# Substitutions in a minibinder against a Sphingobacterium DUF7674 protein

The target was a DUF7674 family protein from Sphingobacterium, possibly a single domain of it.

Target sequence: MKEEFLDEDYRDSITFQMGRFKRFIQQAIAKNDLNAFDVMVDFLTKNLPLVDKRVQNAVYLSFLGKLDFSENPDLKKRLGQHLGEAYTDIENYNNSPRNNRGTE

Starting binder, 77 residues: MSPEEIIRQAEDVIDAILPDESDRREARRQLRAVEEVLREGGRDALRELLRRQARRNPDSPAYLLRLFILMLVASVP

In silico complex, binder last:
Amino acid sequence: MKEEFLDEDYRDSITFQMGRFKRFIQQAIAKNDLNAFDVMVDFLTKNLPLVDKRVQNAVYLSFLGKLDFSENPDLKKRLGQHLGEAYTDIENYNNSPRNNRGTE
Amino acid sequence: MSPEEIIRQAEDVIDAILPDESDRREARRQLRAVEEVLREGGRDALRELLRRQARRNPDSPAYLLRLFILMLVASVP
């Protein structure tokens, strides 16, 4: 039986470290640093499709989906088609009335 | 695209997102070490390295970038 990202401690460690790494792109968004943002977007666009789906999902949910564009909303447009659609899907899911019932 | 190409492309990420030259220099050193592990032991060695490193918490921009890249490279089929 083959397990590539096997136990919950390993997966939780990846998710935690993604959150810490996210700060560099969040800083680029806050500073409107187009070069830093565009280089990272290009890197993910090219390489993320090549990796294991569980890692892809972790990057989408714990990295991309956690980015806050409120300081520079125009940068959201620079995500490109694939990352932009993924971000919008996550944003829509999180803002859906059915899924936004955390008061219970 | 190969794991080696991901590592080469990561050098552009280093230059773009790490503001301090000392952090950039250390990140490059760490990526070359990852590349050597890949060359000597393949994906199994990278996955073992990632397993050991993912639970550490050093306060280092170079470490966080290397860990992110290692996660991607170790995950290529």

All structures and effects on binding described here were computed, and none has been tested by experiment.

## Phe68Arg

Modelled with the target, the Phe68Arg variant seemed a far weaker binder than the starting design, which remained the reference. From the binder's fourth helix, Phe68 had rested against the target's Met18, Phe21 and Leu44. Arginine found no stable partner, the binder shifted, and its Pro61 and Met71 lost contacts too. A charged group was presumably too costly to bury in this hydrophobic patch.

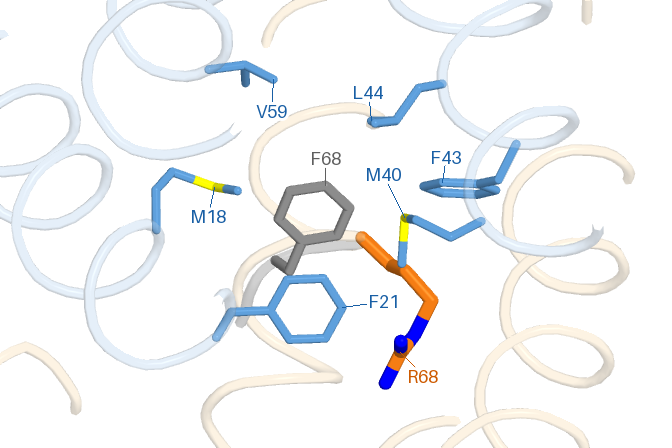
Phe68Arg, with the old side chain in gray, the new one in orange and target residues including Met18, Phe21 and Leu44 in blue. The close-ups each come from a single predicted structure, whose polar contacts are dashed; only those that persist from model to model count as bonds in the text.

## Leu65Pro

With Leu65Pro, the binder was expected to bind about as tightly, so leucine stayed. The position, in helix 4, traded the target's Phe21 for Phe24, amid small rearrangements elsewhere. Proline often disrupts helices, but here it preserved a nonpolar contact with an aromatic ring, which may have sufficed.

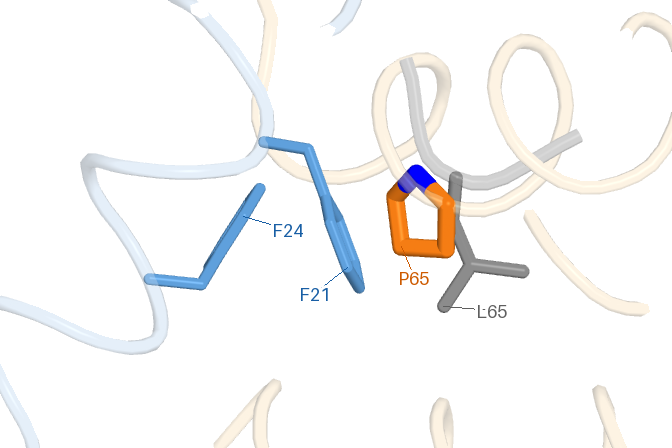
Leu65Pro with the target's Phe21 and Phe24.

## Asp12Glu

Asp12Glu appeared inconsequential for predicted binding and was not kept. Either acid at this helix 1 position only grazed the target's Val39, so the extra methylene had little to act on.

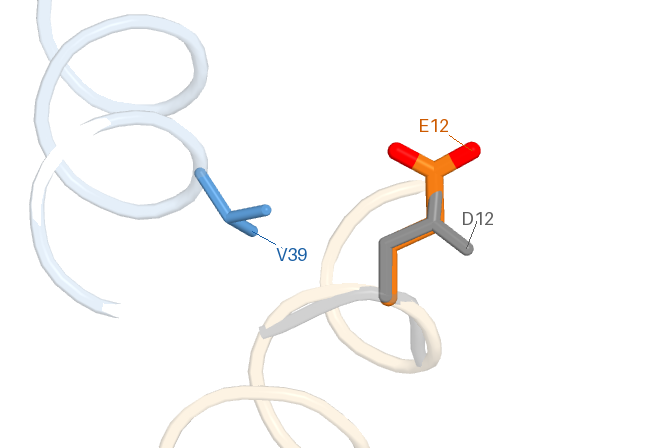
Asp12Glu beside the target's Val39.

## Ala54Arg

Ala54Arg was expected to leave affinity essentially intact, and the reference stood. Ala54, in helix 3, had hydrogen-bonded through its backbone to the target's Gln17. Arginine gave up that bond and merely brushed the target's Asp9, Tyr10, Ser13 and Gln17, a polar rim that could apparently accommodate a long, flexible side chain.

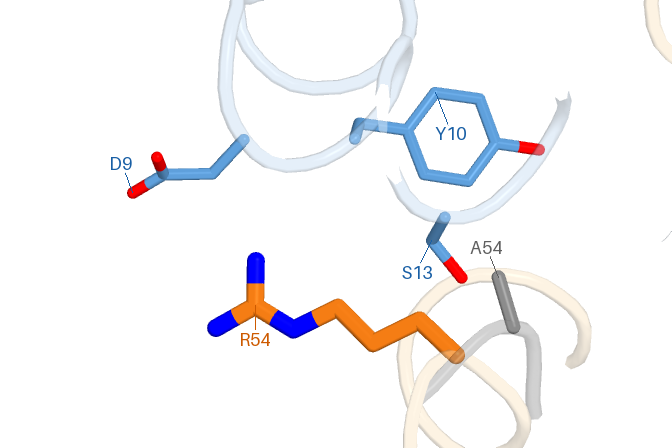
Ala54Arg near the target's Asp9, Tyr10 and Ser13.

## Pro58Asp

The predicted grip of the Pro58Asp variant tightened, and it became the reference. Both residues, in the loop before helix 4, made a backbone hydrogen bond to the target's Arg20. The gains lay elsewhere: the binder's Asp59 backbone bonded to the target's Arg23, its Tyr63 bonded to Gln17, and its Val13 reached Met40. Removing the proline ring may have let the loop settle. A negative charge should also suit the nearby target arginines, although no salt bridge appeared.

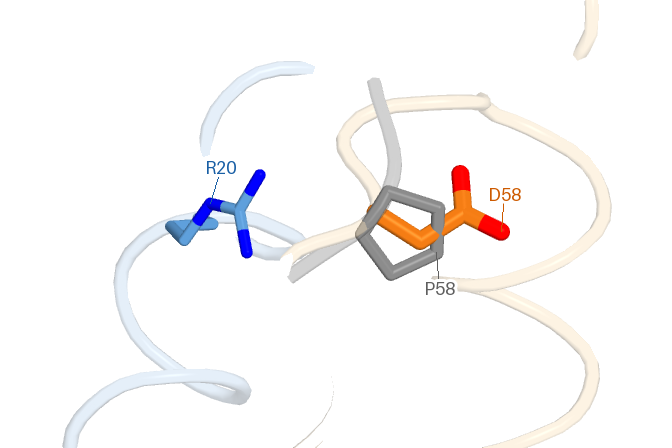
Pro58Asp with the target's Arg20.

## Leu50Ala

The models forecast a further improvement in binding from Leu50Ala, which was carried forward. Leu50, in helix 3, had leaned on the target's Phe5 and Tyr10, whereas alanine scarcely reached Tyr10. The binder's neighbouring Arg51, however, now lay against Phe5, hydrogen-bonded to its backbone and formed a salt bridge with the target's Asp7. The smaller side chain probably made room for these interactions. They seemed to outweigh the loss of the recent Val13 and Tyr63 contacts, and of that between the binder's Met71 and the target's Met18.

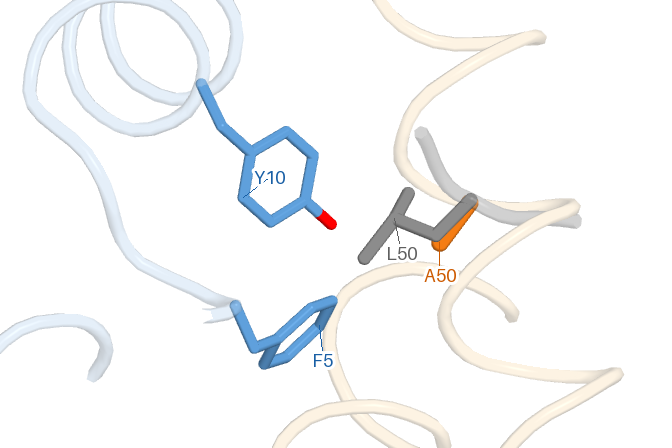
Leu50Ala with the target's Phe5 and Tyr10.

## Leu65Asn

In the modelled complex, the Leu65Asn variant seemed a weaker binder, and it was dropped. Asparagine still met the target's Phe21, and the binder even gained hydrophobic contacts through Ile17, Phe68 and Met71. Since proline had been tolerated here, the likely problem was polarity: an amide set against an aromatic ring gives up water without finding a good replacement.

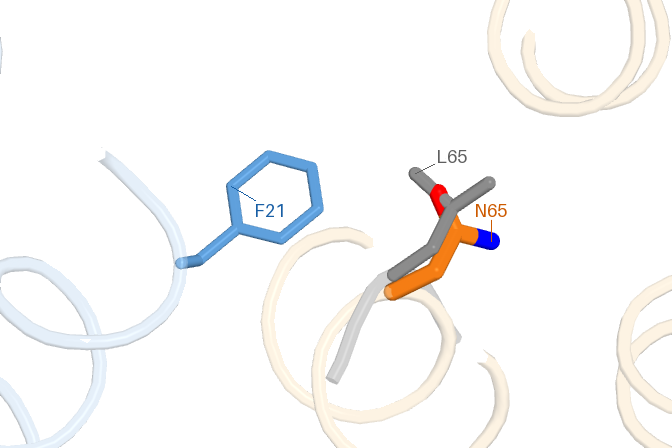
Leu65Asn against the target's Phe21.

## Leu67Glu

With Leu67Glu, the binder was predicted to hold about as tightly, and the reference was unchanged. Both side chains lay along the target's Gln17, to which the binder's Tyr63 regained its hydrogen bond. This flank of helix 4 faced a polar residue, which may explain why it accepted a charge when position 68 had not.

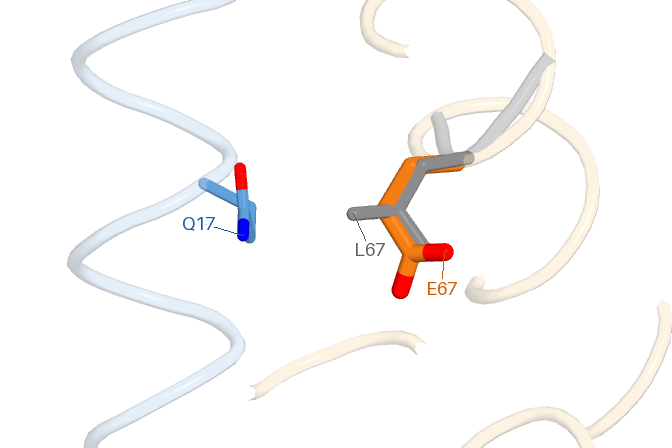
Leu67Glu alongside the target's Gln17.

## Ala50Arg

Ala50Arg appeared severely detrimental to computed binding, so alanine stayed. Arginine did more locally, both lying against the target's Tyr10 and hydrogen-bonding to it. But the binder's Arg47 and Arg51 lost their hold on the target's Phe5, including the bond to its backbone, and new helix 4 contacts did not compensate. Together with the leucine result, this suggested that bulk at position 50 got in the way of its neighbours.

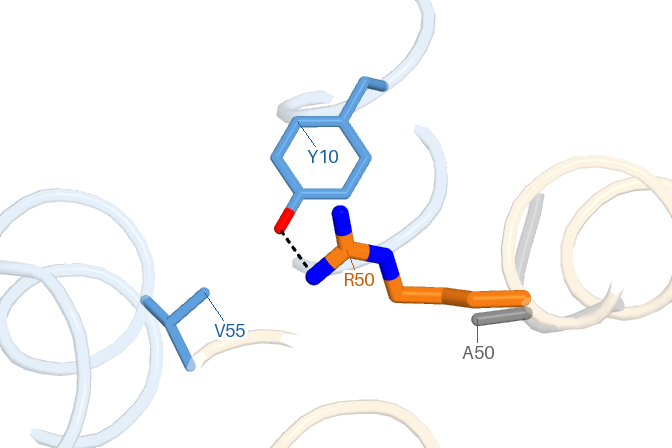
Ala50Arg with the target's Tyr10 and Val55.

## Met71Ile

Met71Ile was expected to raise affinity, and this variant became the reference. Met71, in helix 4, had been touching the target's Ile14 and Gln17. Isoleucine kept Ile14 and exchanged polar Gln17 for Met18. The binder's Phe68 also reached the target's Phe63, although its Leu18 left Phe24. A compact, branched side chain plausibly fitted this hydrophobic surface better than flexible methionine.

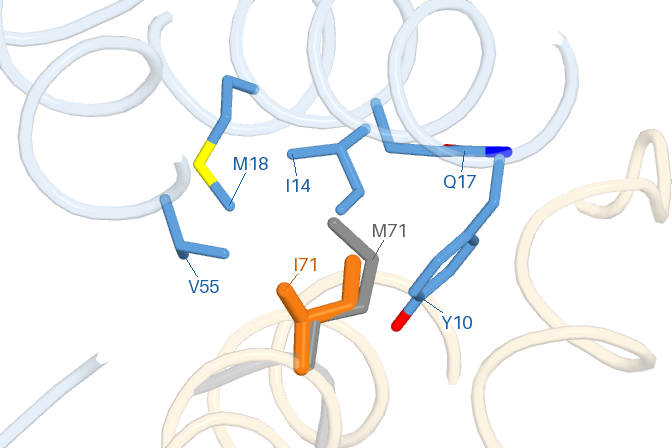
Met71Ile among target residues including Ile14, Gln17 and Met18.

## Ala54Asp

The modelled grip of the Ala54Asp variant loosened, and it was set aside. Alanine had by now settled against the target's Tyr10 while keeping its backbone bond to Gln17; aspartate only skimmed Ser13 and Gln17. The binder's Arg56 also lost its backbone bond to Gln17, and its Phe68 moved from the target's Leu44 to Phe43. Arginine had been tolerated here in an earlier reference, so size was an unlikely cause. A short carboxylate near the target's acidic Asp9 may have been the difficulty.

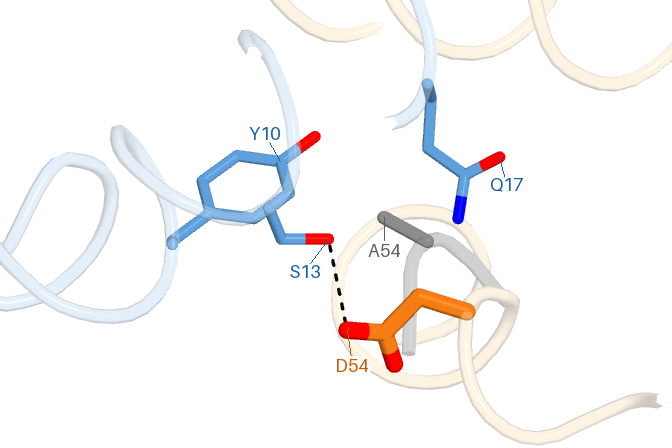
Ala54Asp near the target's Tyr10, Ser13 and Gln17.

## Ile69Trp

The predicted result of Ile69Trp was a large loss of binding, and isoleucine was retained. Both residues contacted the target's Phe43 from helix 4. With tryptophan, the binder's Phe68 left the target's Met40 for Phe43, and its Leu72 picked up Val51. These modest changes did not explain so large a loss, though the indole may have crowded the core.

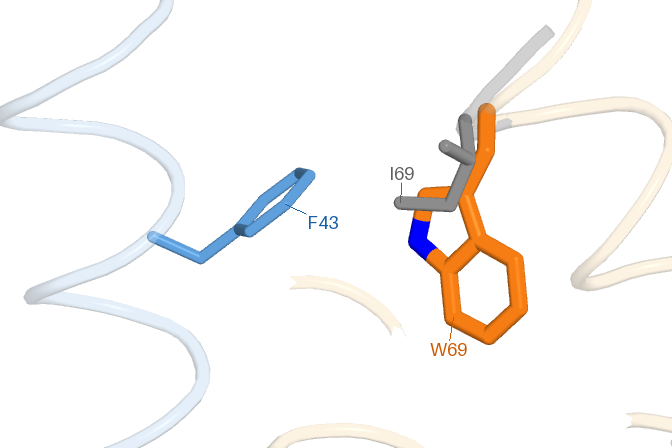
Ile69Trp against the target's Phe43.

## Val13Trp

The Val13Trp variant, modelled on the target, looked a much weaker binder and was discarded. Valine, in helix 1, had touched the target's Phe43, and tryptophan spread to Phe21, Val39 and Met40 as well. Meanwhile the binder's Phe68 lost the target's Met40, its Ile17 lost Ala36, and its Asp59 lost the bond to Arg23. The large ring probably acted as a wedge, making its contacts at the expense of the surrounding fit.

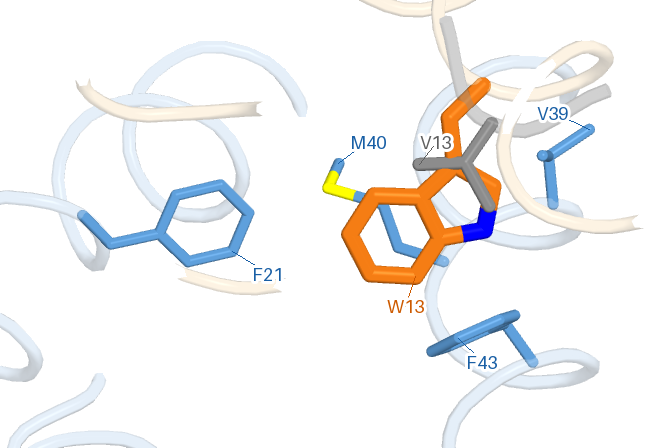
Val13Trp among the target's Phe21, Val39, Met40 and Phe43.

## Ile6Leu

With Ile6Leu, the binder was expected to bind much as before, and the reference stood. Early in helix 1, both isomers lay against the target's Phe43 and Asn47, so the position of the branch seemed to matter little.

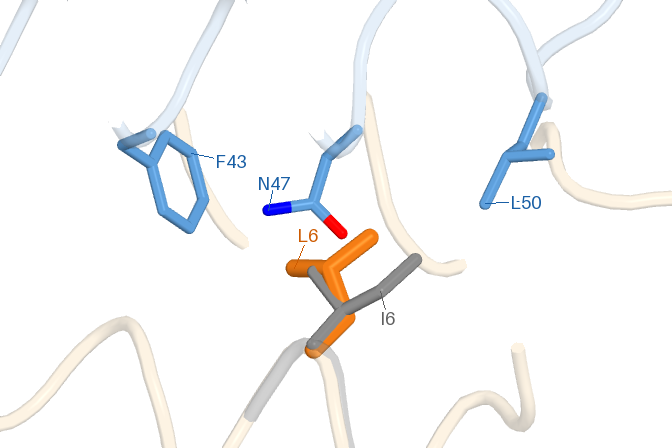
Ile6Leu with the target's Phe43, Asn47 and Leu50.

## Ile17Phe

Ile17Phe appeared detrimental in the predictions and was not adopted. At the end of helix 1, phenylalanine kept isoleucine's contacts with the target's Phe24 and Ala36 and added Ile25 and Met40. Yet the bond from the binder's Asp59 backbone to the target's Arg23 disappeared, as it had with Val13Trp. Extra bulk on this helix may again have disturbed the seating of the loop.

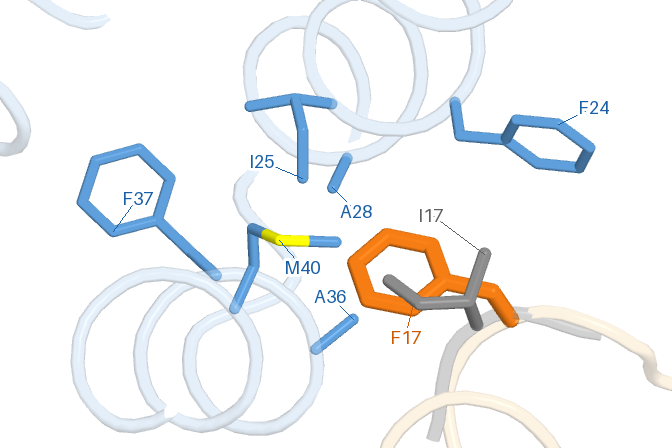
Ile17Phe among target residues including Phe24, Ile25, Ala36 and Met40.

## Asp59Ser

Asp59Ser was predicted to leave affinity about where it was, and aspartate stayed. This loop residue bonded to the target's Arg23 through its backbone, which serine did equally well, so its charge seemed dispensable.

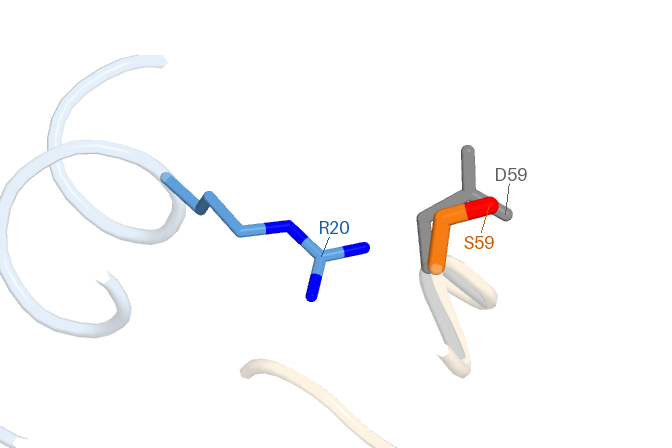
Asp59Ser near the target's Arg20.

## Gln9Glu

The computed grip of the Gln9Glu variant neither tightened nor loosened appreciably, and it was not kept. Like glutamine, glutamate lay against the target's Phe43 from helix 1 and hydrogen-bonded to Asn47, a role open to either amide or carboxylate. The binder's Leu18 regained the target's Phe24 without evident benefit.

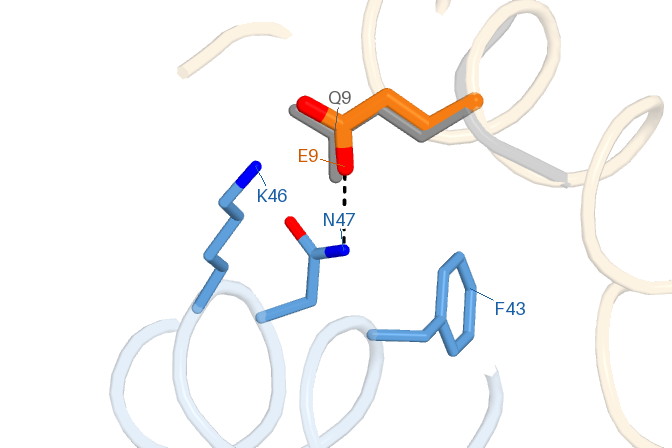
Gln9Glu with the target's Phe43, Lys46 and Asn47.

## The final design

The best design combined Leu50Ala, Pro58Asp and Met71Ile. It was predicted to bind far better than the starting design, with a confidently modelled interface.

Final binder: MSPEEIIRQAEDVIDAILPDESDRREARRQLRAVEEVLREGGRDALRELARRQARRNDDSPAYLLRLFILILVASVP

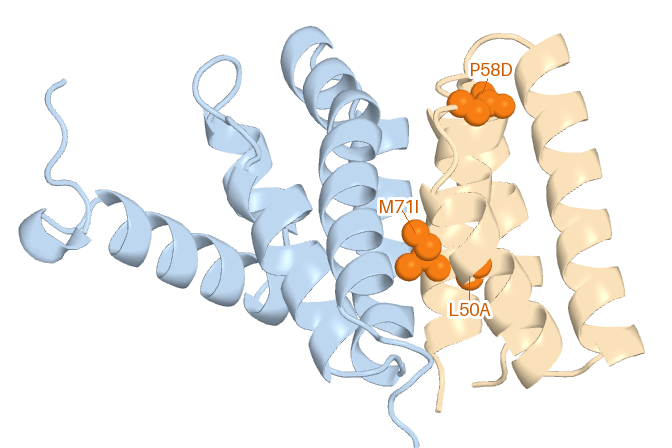
The final complex, with the target in pale blue, the binder in pale orange and the substituted side chains as orange spheres.

## What this target wants from a binder

The predictions favored a closely fitted hydrophobic core. The binder's Phe68 was central, meeting the target's Met18, Phe21, Met40, Leu44 and Phe63. Around it, the models preferred moderately sized nonpolar side chains: isoleucine at 71 against the target's Ile14 and Met18, valine at 13 and isoleucine at 69 against Phe43, isoleucine at 17 against Phe24, and leucine or proline at 65.

At the polar rim, they favored alanine at binder position 50, apparently freeing Arg51 to engage the target's Glu4, Phe5 and Asp7. Aspartate was preferred to proline at 58, within a stretch whose backbone bonded to the target's Gln17, Arg20 and Arg23. Binder positions 6, 9, 12, 59 and 67 tolerated the substitutions tried.

The models argued against a charge at 68, a polar amide at 65, aspartate at 54, bulk at 50, and large aromatics at 13, 17 and 69. Extra contacts from one side chain were a poor guide to predicted affinity, because they often came at the cost of contacts elsewhere.